# An antibody Fv against a Haloferax MarR regulator

Let's begin with a tyrosine. It sat on a strand of our target, a MarR family transcriptional regulator from Haloferax, and both chains of the starting antibody leaned against it.

Here is the target: MTPEQGGHTPLSPRAKQAFEHLQPIIDEYESGMPVTDARQQLQSADQDPDAVDELLNKGYLYEVEGRVYVT

And here is the starting Fv: VH: QVQLQQSGPRLVRPSQTLSLTCAISGDSIDSSFSAWSWIRQSPSRGLEWLGRTLLLFEWTNDYAVSVKSRITVNPDTSRNQFTLQLNSVTPEDTALYYCARLVHDANRPRMSFDYWGQGTLVTVSS VL: QSALTQPASVSGSPGQSITISCTGTSSDAGRSALVSWYQQHPDKAPKVLLYEATKRPSGVSSRFSGSKSGNTASLTISGLQAEDQADYHCSSFIGGGRWVFGGGTKLTVL

Here is the predicted structure of the unmutated complex.
Amino acid sequence: MTPEQGGHTPLSPRAKQAFEHLQPIIDEYESGMPVTDARQQLQSADQDPDAVDELLNKGYLYEVEGRVYVT
Amino acid sequence: QVQLQQSGPRLVRPSQTLSLTCAISGDSIDSSFSAWSWIRQSPSRGLEWLGRTLLLFEWTNDYAVSVKSRITVNPDTSRNQFTLQLNSVTPEDTALYYCARLVHDANRPRMSFDYWGQGTLVTVSS
Amino acid sequence: QSALTQPASVSGSPGQSITISCTGTSSDAGRSALVSWYQQHPDKAPKVLLYEATKRPSGVSSRFSGSKSGNTASLTISGLQAEDQADYHCSSFIGGGRWVFGGGTKLTVL
Repeated sequence: MTPEQGGHTPLSPRAKQAFEHLQPIIDEYESGMPVTDARQQLQSADQDPDAVDELLNKGYLYEVEGRVYVT
Repeated sequence: QVQLQQSGPRLVRPSQTLSLTCAISGDSIDSSFSAWSWIRQSPSRGLEWLGRTLLLFEWTNDYAVSVKSRITVNPDTSRNQFTLQLNSVTPEDTALYYCARLVHDANRPRMSFDYWGQGTLVTVSS
Repeated sequence: QSALTQPASVSGSPGQSITISCTGTSSDAGRSALVSWYQQHPDKAPKVLLYEATKRPSGVSSRFSGSKSGNTASLTISGLQAEDQADYHCSSFIGGGRWVFGGGTKLTVL
């Protein structure tokens, strides 16, 4: 078991998995990824689409006008 | 209240490394809602974002393409500060250097540089 | 990387309104929703005026307002005052954790 470093809020295992999946995809968007597409990407990868909510709440992603960006 | 205090030498010789420090008070460098950034200003290029560090799972750095091969931004959690190293400087690196906090918290001015250091004018010359 | 385009200078008289534009390209700086605006007086660090194109932090006068359309964000200063004479910069997120600034606009109050 490896402890989290620093003072940031740790992610659940599913949210960490989701972030690792989404980050390279979101980084290819010029104007951010639509939130609905991010959830669909997770669902298509057999992951929990609600992990997006944890990522937003904990500051790993942020949303503006229905699109998400990597912090 | 957040305050960013800069320090470092103001004269650097060509080919040497420019090193600056930004000390943070009123916030923690390892906050998951802030990124810690370096921005410089010159008459010819205006404001130029150079790079940042922030803590996600681990410390993550992002750098401007124009300086990516020469820049390092290092956090120092024990002193609540972060540093800029810019290697192999030339006179084109002469500029007023700022550190700044980027905020992405919903309760603060999100996705903006809301606190800036006082600025350090660095001259690169023989 | 592309830059955001601002007019180099604008001027106005006390009491007038002026507008400063910030235009990006569709490929890198066209996200006007993530534009922020900064005021910079001589020999001072920039101070944030607007974020997310239109939102004003606490303590910033309501004379400063923002708008956006397509790849262009605009800063409007109403009721122009002498102390508004300064440089104004826009900035935008361009993905991959990276940011760009516009070239800056010098506002002169006549």

Every structure and every effect on binding here was computed, and none was tested at the bench. Numbering runs sequentially along each chain, without an antibody scheme. I'll mark antibody residues as heavy-chain or light-chain; the others belong to the target.

## 1. Heavy-chain D30L

Heavy-chain Asp30, in CDR-H1, touched Gly7 and hydrogen-bonded to its backbone. If leucine went in, the prediction said, binding would stay about the same. Leucine rested on Gly6, while light-chain Asp28 gained a hydrogen bond to Ser31, perhaps an even trade. The start remained the current lead.

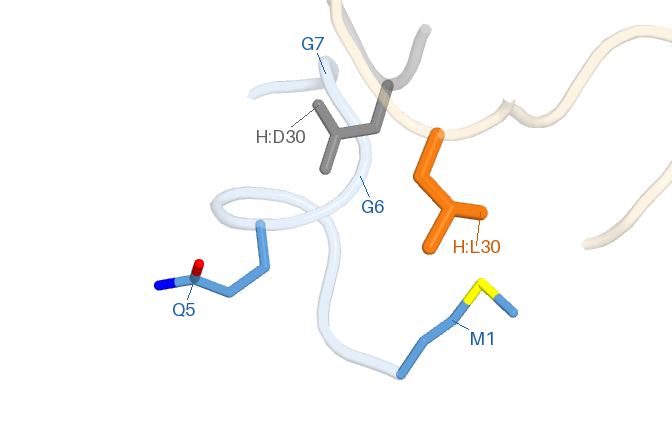
Heavy-chain D30L is shown with the old side chain gray, the new one orange, and target residues, including Gly6 and Gly7, blue. These views use one predicted model apiece and draw its polar contacts as dashes; some don't hold up in repeat predictions, and the text doesn't count them.

## 2. Heavy-chain L56R

In CDR-H2, heavy-chain Leu56 lay against Tyr60, its backbone hydrogen-bonded to His8. When arginine was modeled, the complex was greatly stabilized, and this variant became the current lead.

Arginine kept both contacts, reached Phe19 and hydrogen-bonded to the backbone of Thr71. Elsewhere, light-chain Glu52 bonded to Tyr62 and a few contacts fell away. Arginine probably suited this spot because its long stem could lie along aromatic rings while its tip reached a backbone oxygen.

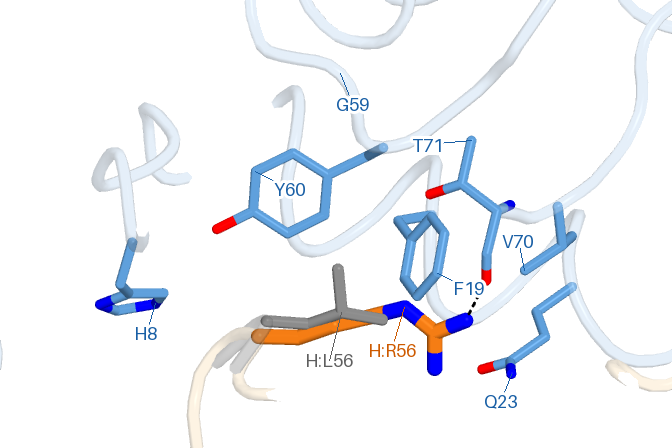
Heavy-chain L56R appears among target His8, Phe19, Tyr60 and Thr71.

## 3. Heavy-chain S32N

Heavy-chain Ser32, in CDR-H1, only grazed Gly7. Asparagine left the predicted hold about as it was in the current lead. It settled against His8, but heavy-chain His104 lost its hydrogen bond to Gly59, possibly cancelling any gain. The swap was not kept.

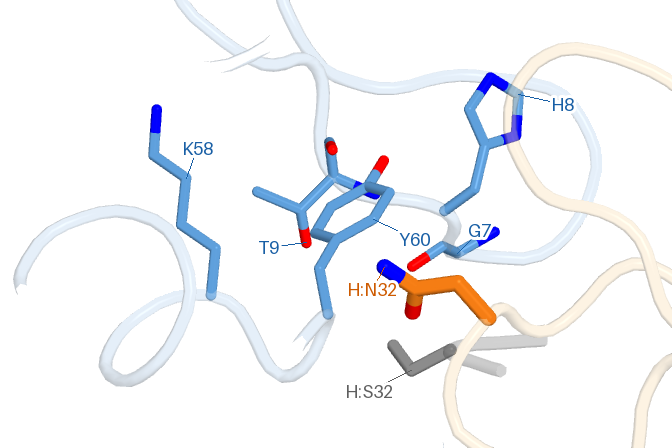
Heavy-chain S32N is shown near target Gly7 and His8, with the old binder laid onto the new pose.

## 4. Heavy-chain R56Q

Heavy-chain Arg56 linked His8, Phe19, Tyr60 and Thr71. If glutamine replaced it, binding was expected to weaken. Only the Tyr60 contact survived, suggesting that a shorter, neutral side chain could not span the site. Arginine stayed.

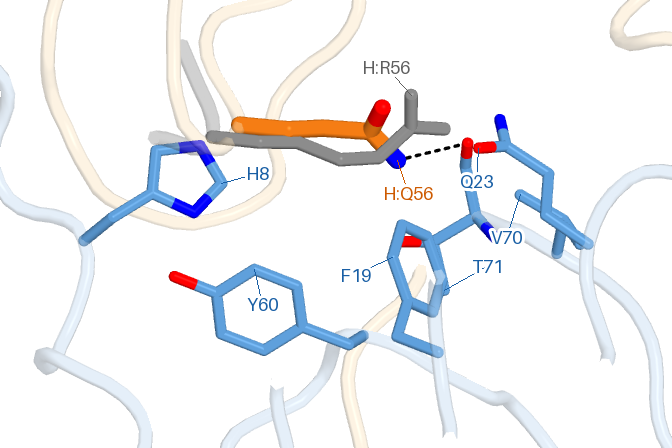
Target His8, Phe19, Tyr60 and Thr71 surround heavy-chain R56Q.

## 5. Heavy-chain R110G

Now to CDR-H3, where heavy-chain Arg110 just brushed Tyr62. When glycine was modeled, the complex was stabilized, and this variant took over as the current lead.

Glycine itself hardly touched Tyr62 either. The gains lay elsewhere, including a backbone hydrogen bond between heavy-chain Asp30 and His8, and heavy-chain Phe33 against Lys58. Losing bulk or gaining flexibility may have let the loops settle.

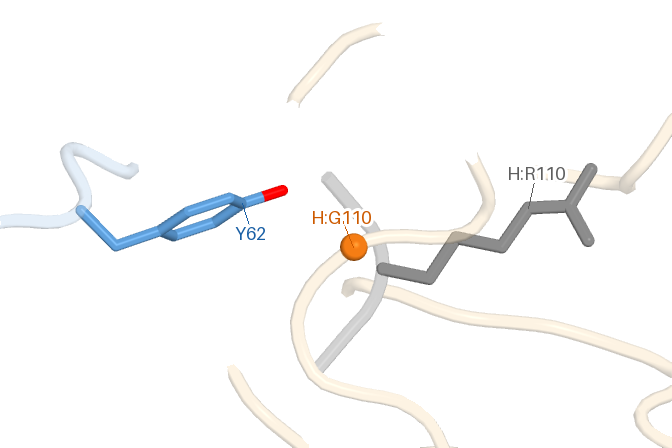
Heavy-chain R110G is drawn beside target Tyr62.

## 6. Heavy-chain G110T

Heavy-chain Gly110 made only glancing contact with Tyr62. Threonine left the predicted hold far looser than in the current lead. It did press on Tyr62, while light-chain Arg31 lost Ser31. Its branched side chain may have constrained the loop, at a cost the added contact could not repay. Glycine stayed.

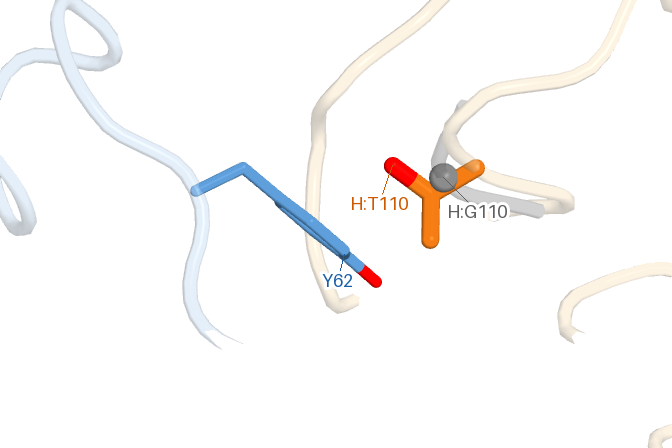
Heavy-chain G110T appears next to target Tyr62.

## 7. Light-chain S26G

Light-chain Ser26, in CDR-L1, skimmed Glu30. If glycine took its place, binding was predicted to change little. Glycine made no lasting target contact, so the serine had probably contributed little. The current lead stood.

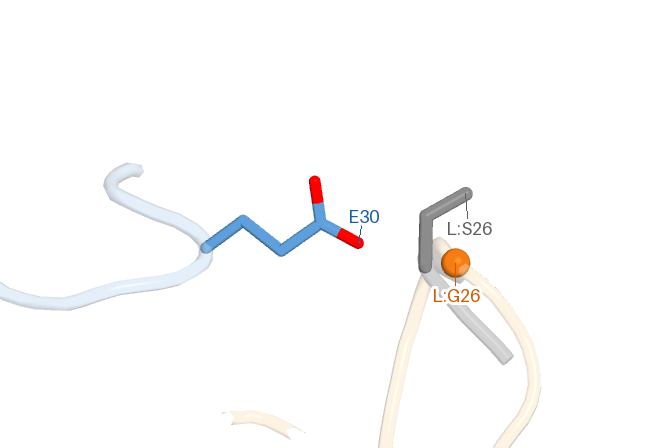
Light-chain S26G is shown with target Glu30.

## 8. Heavy-chain R56N

Back to heavy-chain Arg56, which still engaged His8, Phe19, Tyr60 and Thr71. When asparagine was modeled, the complex was destabilized. Like glutamine, it retained only Tyr60, so hydrogen-bonding groups were apparently not enough without arginine's reach or charge. The swap was dropped.

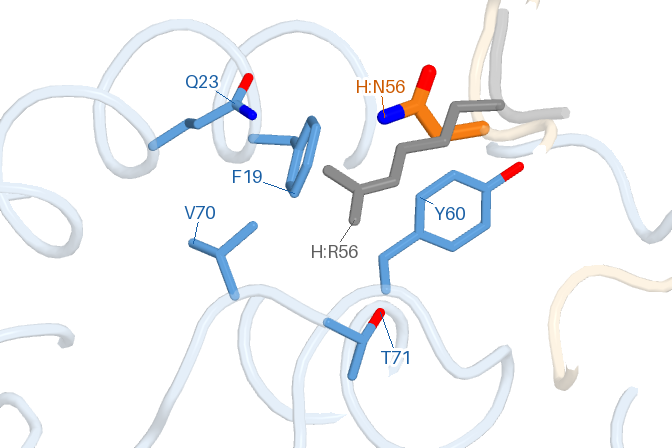
Heavy-chain R56N sits among target Phe19, Tyr60 and Thr71.

## 9. Light-chain R31K

Light-chain Arg31, in CDR-L1, rested on Glu30 and Ser31. Lysine left the computed hold much as it was. It hydrogen-bonded to the Glu30 backbone, plausibly exchanging one modest contact for another, and was not carried forward.

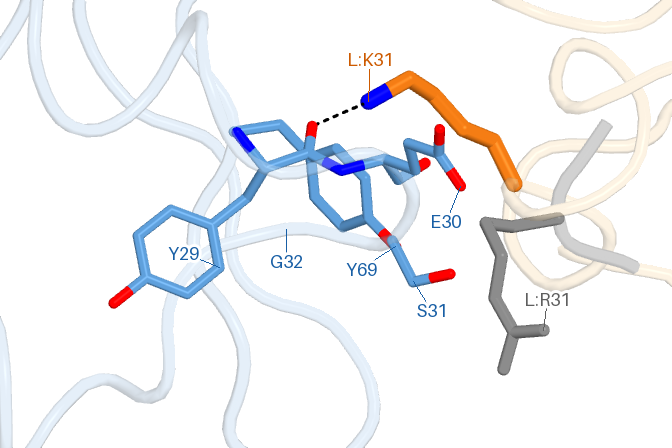
Light-chain R31K is drawn near target Glu30 and Ser31.

## 10. Heavy-chain G26H

Heavy-chain Gly26, in CDR-H1, had no regular partner on the target. If histidine was introduced, predicted binding stayed about level. The ring merely grazed Glu4, probably too lightly to matter, and the current lead was unchanged.

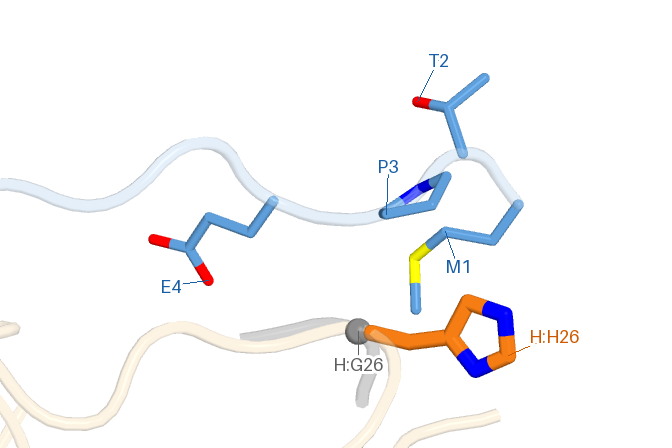
Heavy-chain G26H appears with target Met1 through Glu4.

## 11. Heavy-chain H104I

Heavy-chain His104, in CDR-H3, touched Thr71 and hydrogen-bonded to the Gly59 backbone. When isoleucine was modeled, the complex was about as stable as before.

Isoleucine lay against both residues. Meanwhile, heavy-chain Arg56 gave up Phe19 and its bond to Thr71, bonding to the Gly59 backbone instead. That rearrangement may have compensated. Histidine was retained.

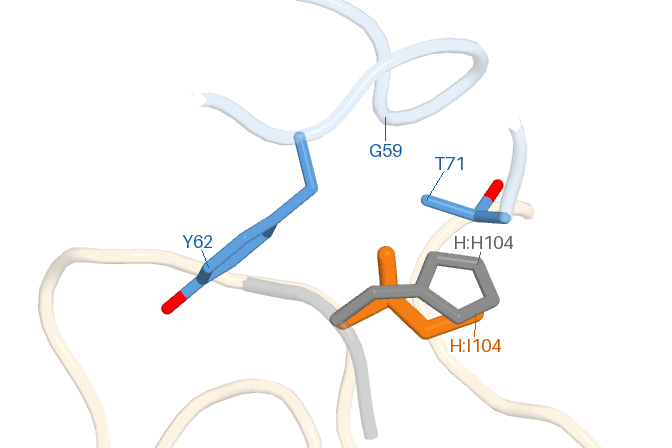
Target Gly59, Tyr62 and Thr71 frame heavy-chain H104I.

## 12. Light-chain G96Q

Light-chain Gly96, in CDR-L3, scarcely reached Asp27. Glutamine left the predicted grip essentially where it was. It made fuller contact with Asp27, but polar contacts at an edge often do little more than replace water, which may have applied here. The swap was set aside.

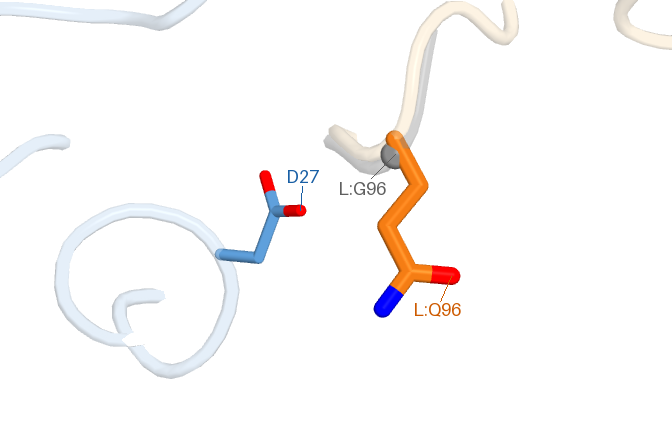
Light-chain G96Q is shown beside target Asp27.

## 13. Heavy-chain R101M

Heavy-chain Arg101, in CDR-H3, made no sustained target contact. If methionine replaced it, binding was predicted to weaken.

Methionine made none either, but the pose shifted. Heavy-chain Phe33 moved from Lys58 to Tyr60 and Thr71, and CDR-H1 lost hydrogen bonds to His8 and Lys58. The arginine, which stayed, may have braced the loops from within.

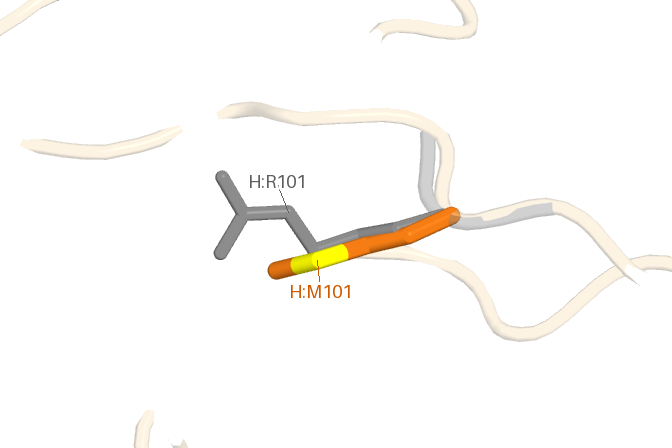
Heavy-chain R101M is shown with the old binder laid onto the new pose and no target residue close enough to draw.

## 14. Light-chain R31Q

Light-chain Arg31 still lay against Glu30 and Ser31. When glutamine was modeled, the stability of the complex was largely unaffected. Both contacts became faint, suggesting that neither close packing nor positive charge was needed here. The current lead carried on.

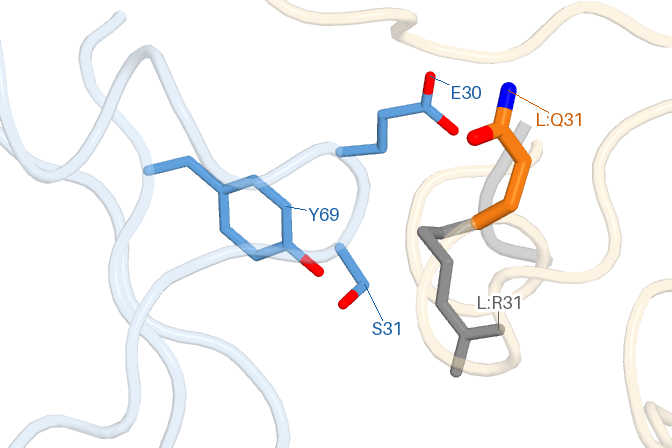
Light-chain R31Q appears near target Glu30, Ser31 and Tyr69.

## 15. Heavy-chain S32N

By now, heavy-chain Ser32 hydrogen-bonded to Thr9 and the Lys58 backbone. Asparagine left the predicted hold tighter, making this variant the current lead.

It nestled against His8 and Thr9, bonded to the backbones of Thr9 and Lys58, and paired its own backbone with that of Gly7. Remember that this swap was neutral in variant 3. The two backgrounds differed only by heavy-chain R110G, which may have seated CDR-H1 where the amide could find partners.

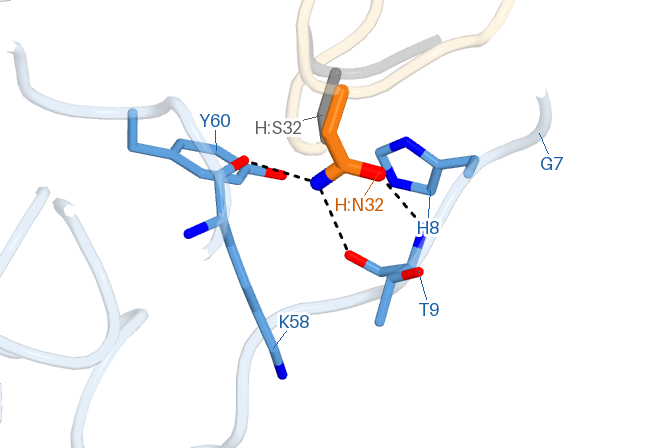
Heavy-chain S32N is drawn among target Gly7, His8, Thr9 and Lys58.

## 16. Heavy-chain G110V

Heavy-chain Gly110 still only brushed Tyr62. If valine went in, binding was expected to weaken sharply. Valine hardly met Tyr62, and heavy-chain Asp30 lost Gly7 and His8, although light-chain Ala33 gained Val64. Valine, like threonine, branches next to the backbone, so both may have resisted a loop shape that glycine allowed. Glycine stayed.

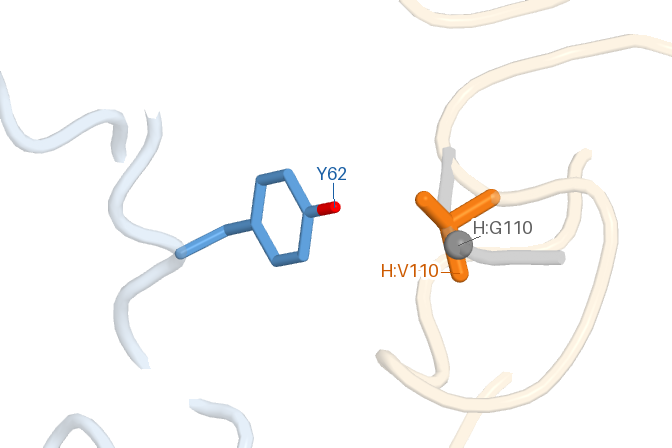
Heavy-chain G110V is shown next to target Tyr62.

## What this target wanted

The best design overall carried heavy-chain S32N/L56R/R110G. It was predicted to bind far better than the start, with a confidently modeled interface.

Here is its sequence: VH: QVQLQQSGPRLVRPSQTLSLTCAISGDSIDSNFSAWSWIRQSPSRGLEWLGRTLLRFEWTNDYAVSVKSRITVNPDTSRNQFTLQLNSVTPEDTALYYCARLVHDANRPGMSFDYWGQGTLVTVSS VL: QSALTQPASVSGSPGQSITISCTGTSSDAGRSALVSWYQQHPDKAPKVLLYEATKRPSGVSSRFSGSKSGNTASLTISGLQAEDQADYHCSSFIGGGRWVFGGGTKLTVL

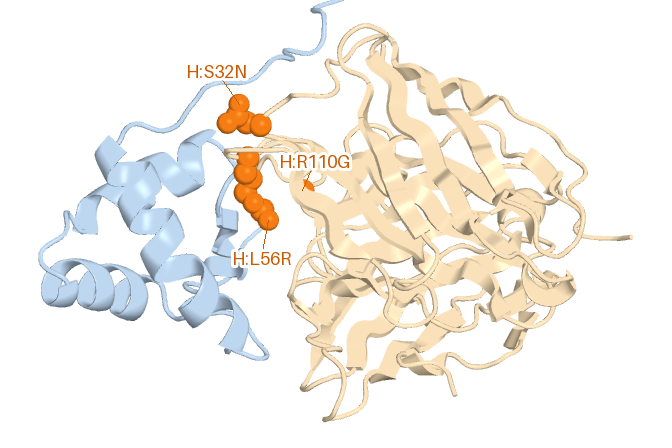
The final complex shows the target in pale blue and the binder in pale orange, with side chains that differ from the start as orange spheres.

So what should you take away? The predictions favored arginine at heavy-chain 56, spanning Phe19, Tyr60 and Thr71, and glycine at heavy-chain 110. With that glycine present, they also favored asparagine at heavy-chain 32, bonding to the target's backbone.

Around these lay hydrophobic contacts: heavy-chain Phe57 on Leu11 and Phe19, heavy-chain Met111 and light-chain Leu34 on our opening tyrosine, Tyr62, and light-chain Phe93 on Tyr69. Light-chain Lys68 added a salt bridge to Glu65. None of those positions was varied, so their best side chains remained unknown.

Swaps at heavy-chain 26, 30 and 104 and light-chain 26, 31 and 96 made little predicted difference. What the predictions argued against was a shorter side chain at heavy-chain 56, threonine or valine at heavy-chain 110, and methionine in place of heavy-chain Arg101, a residue that seemed to matter without holding the target itself.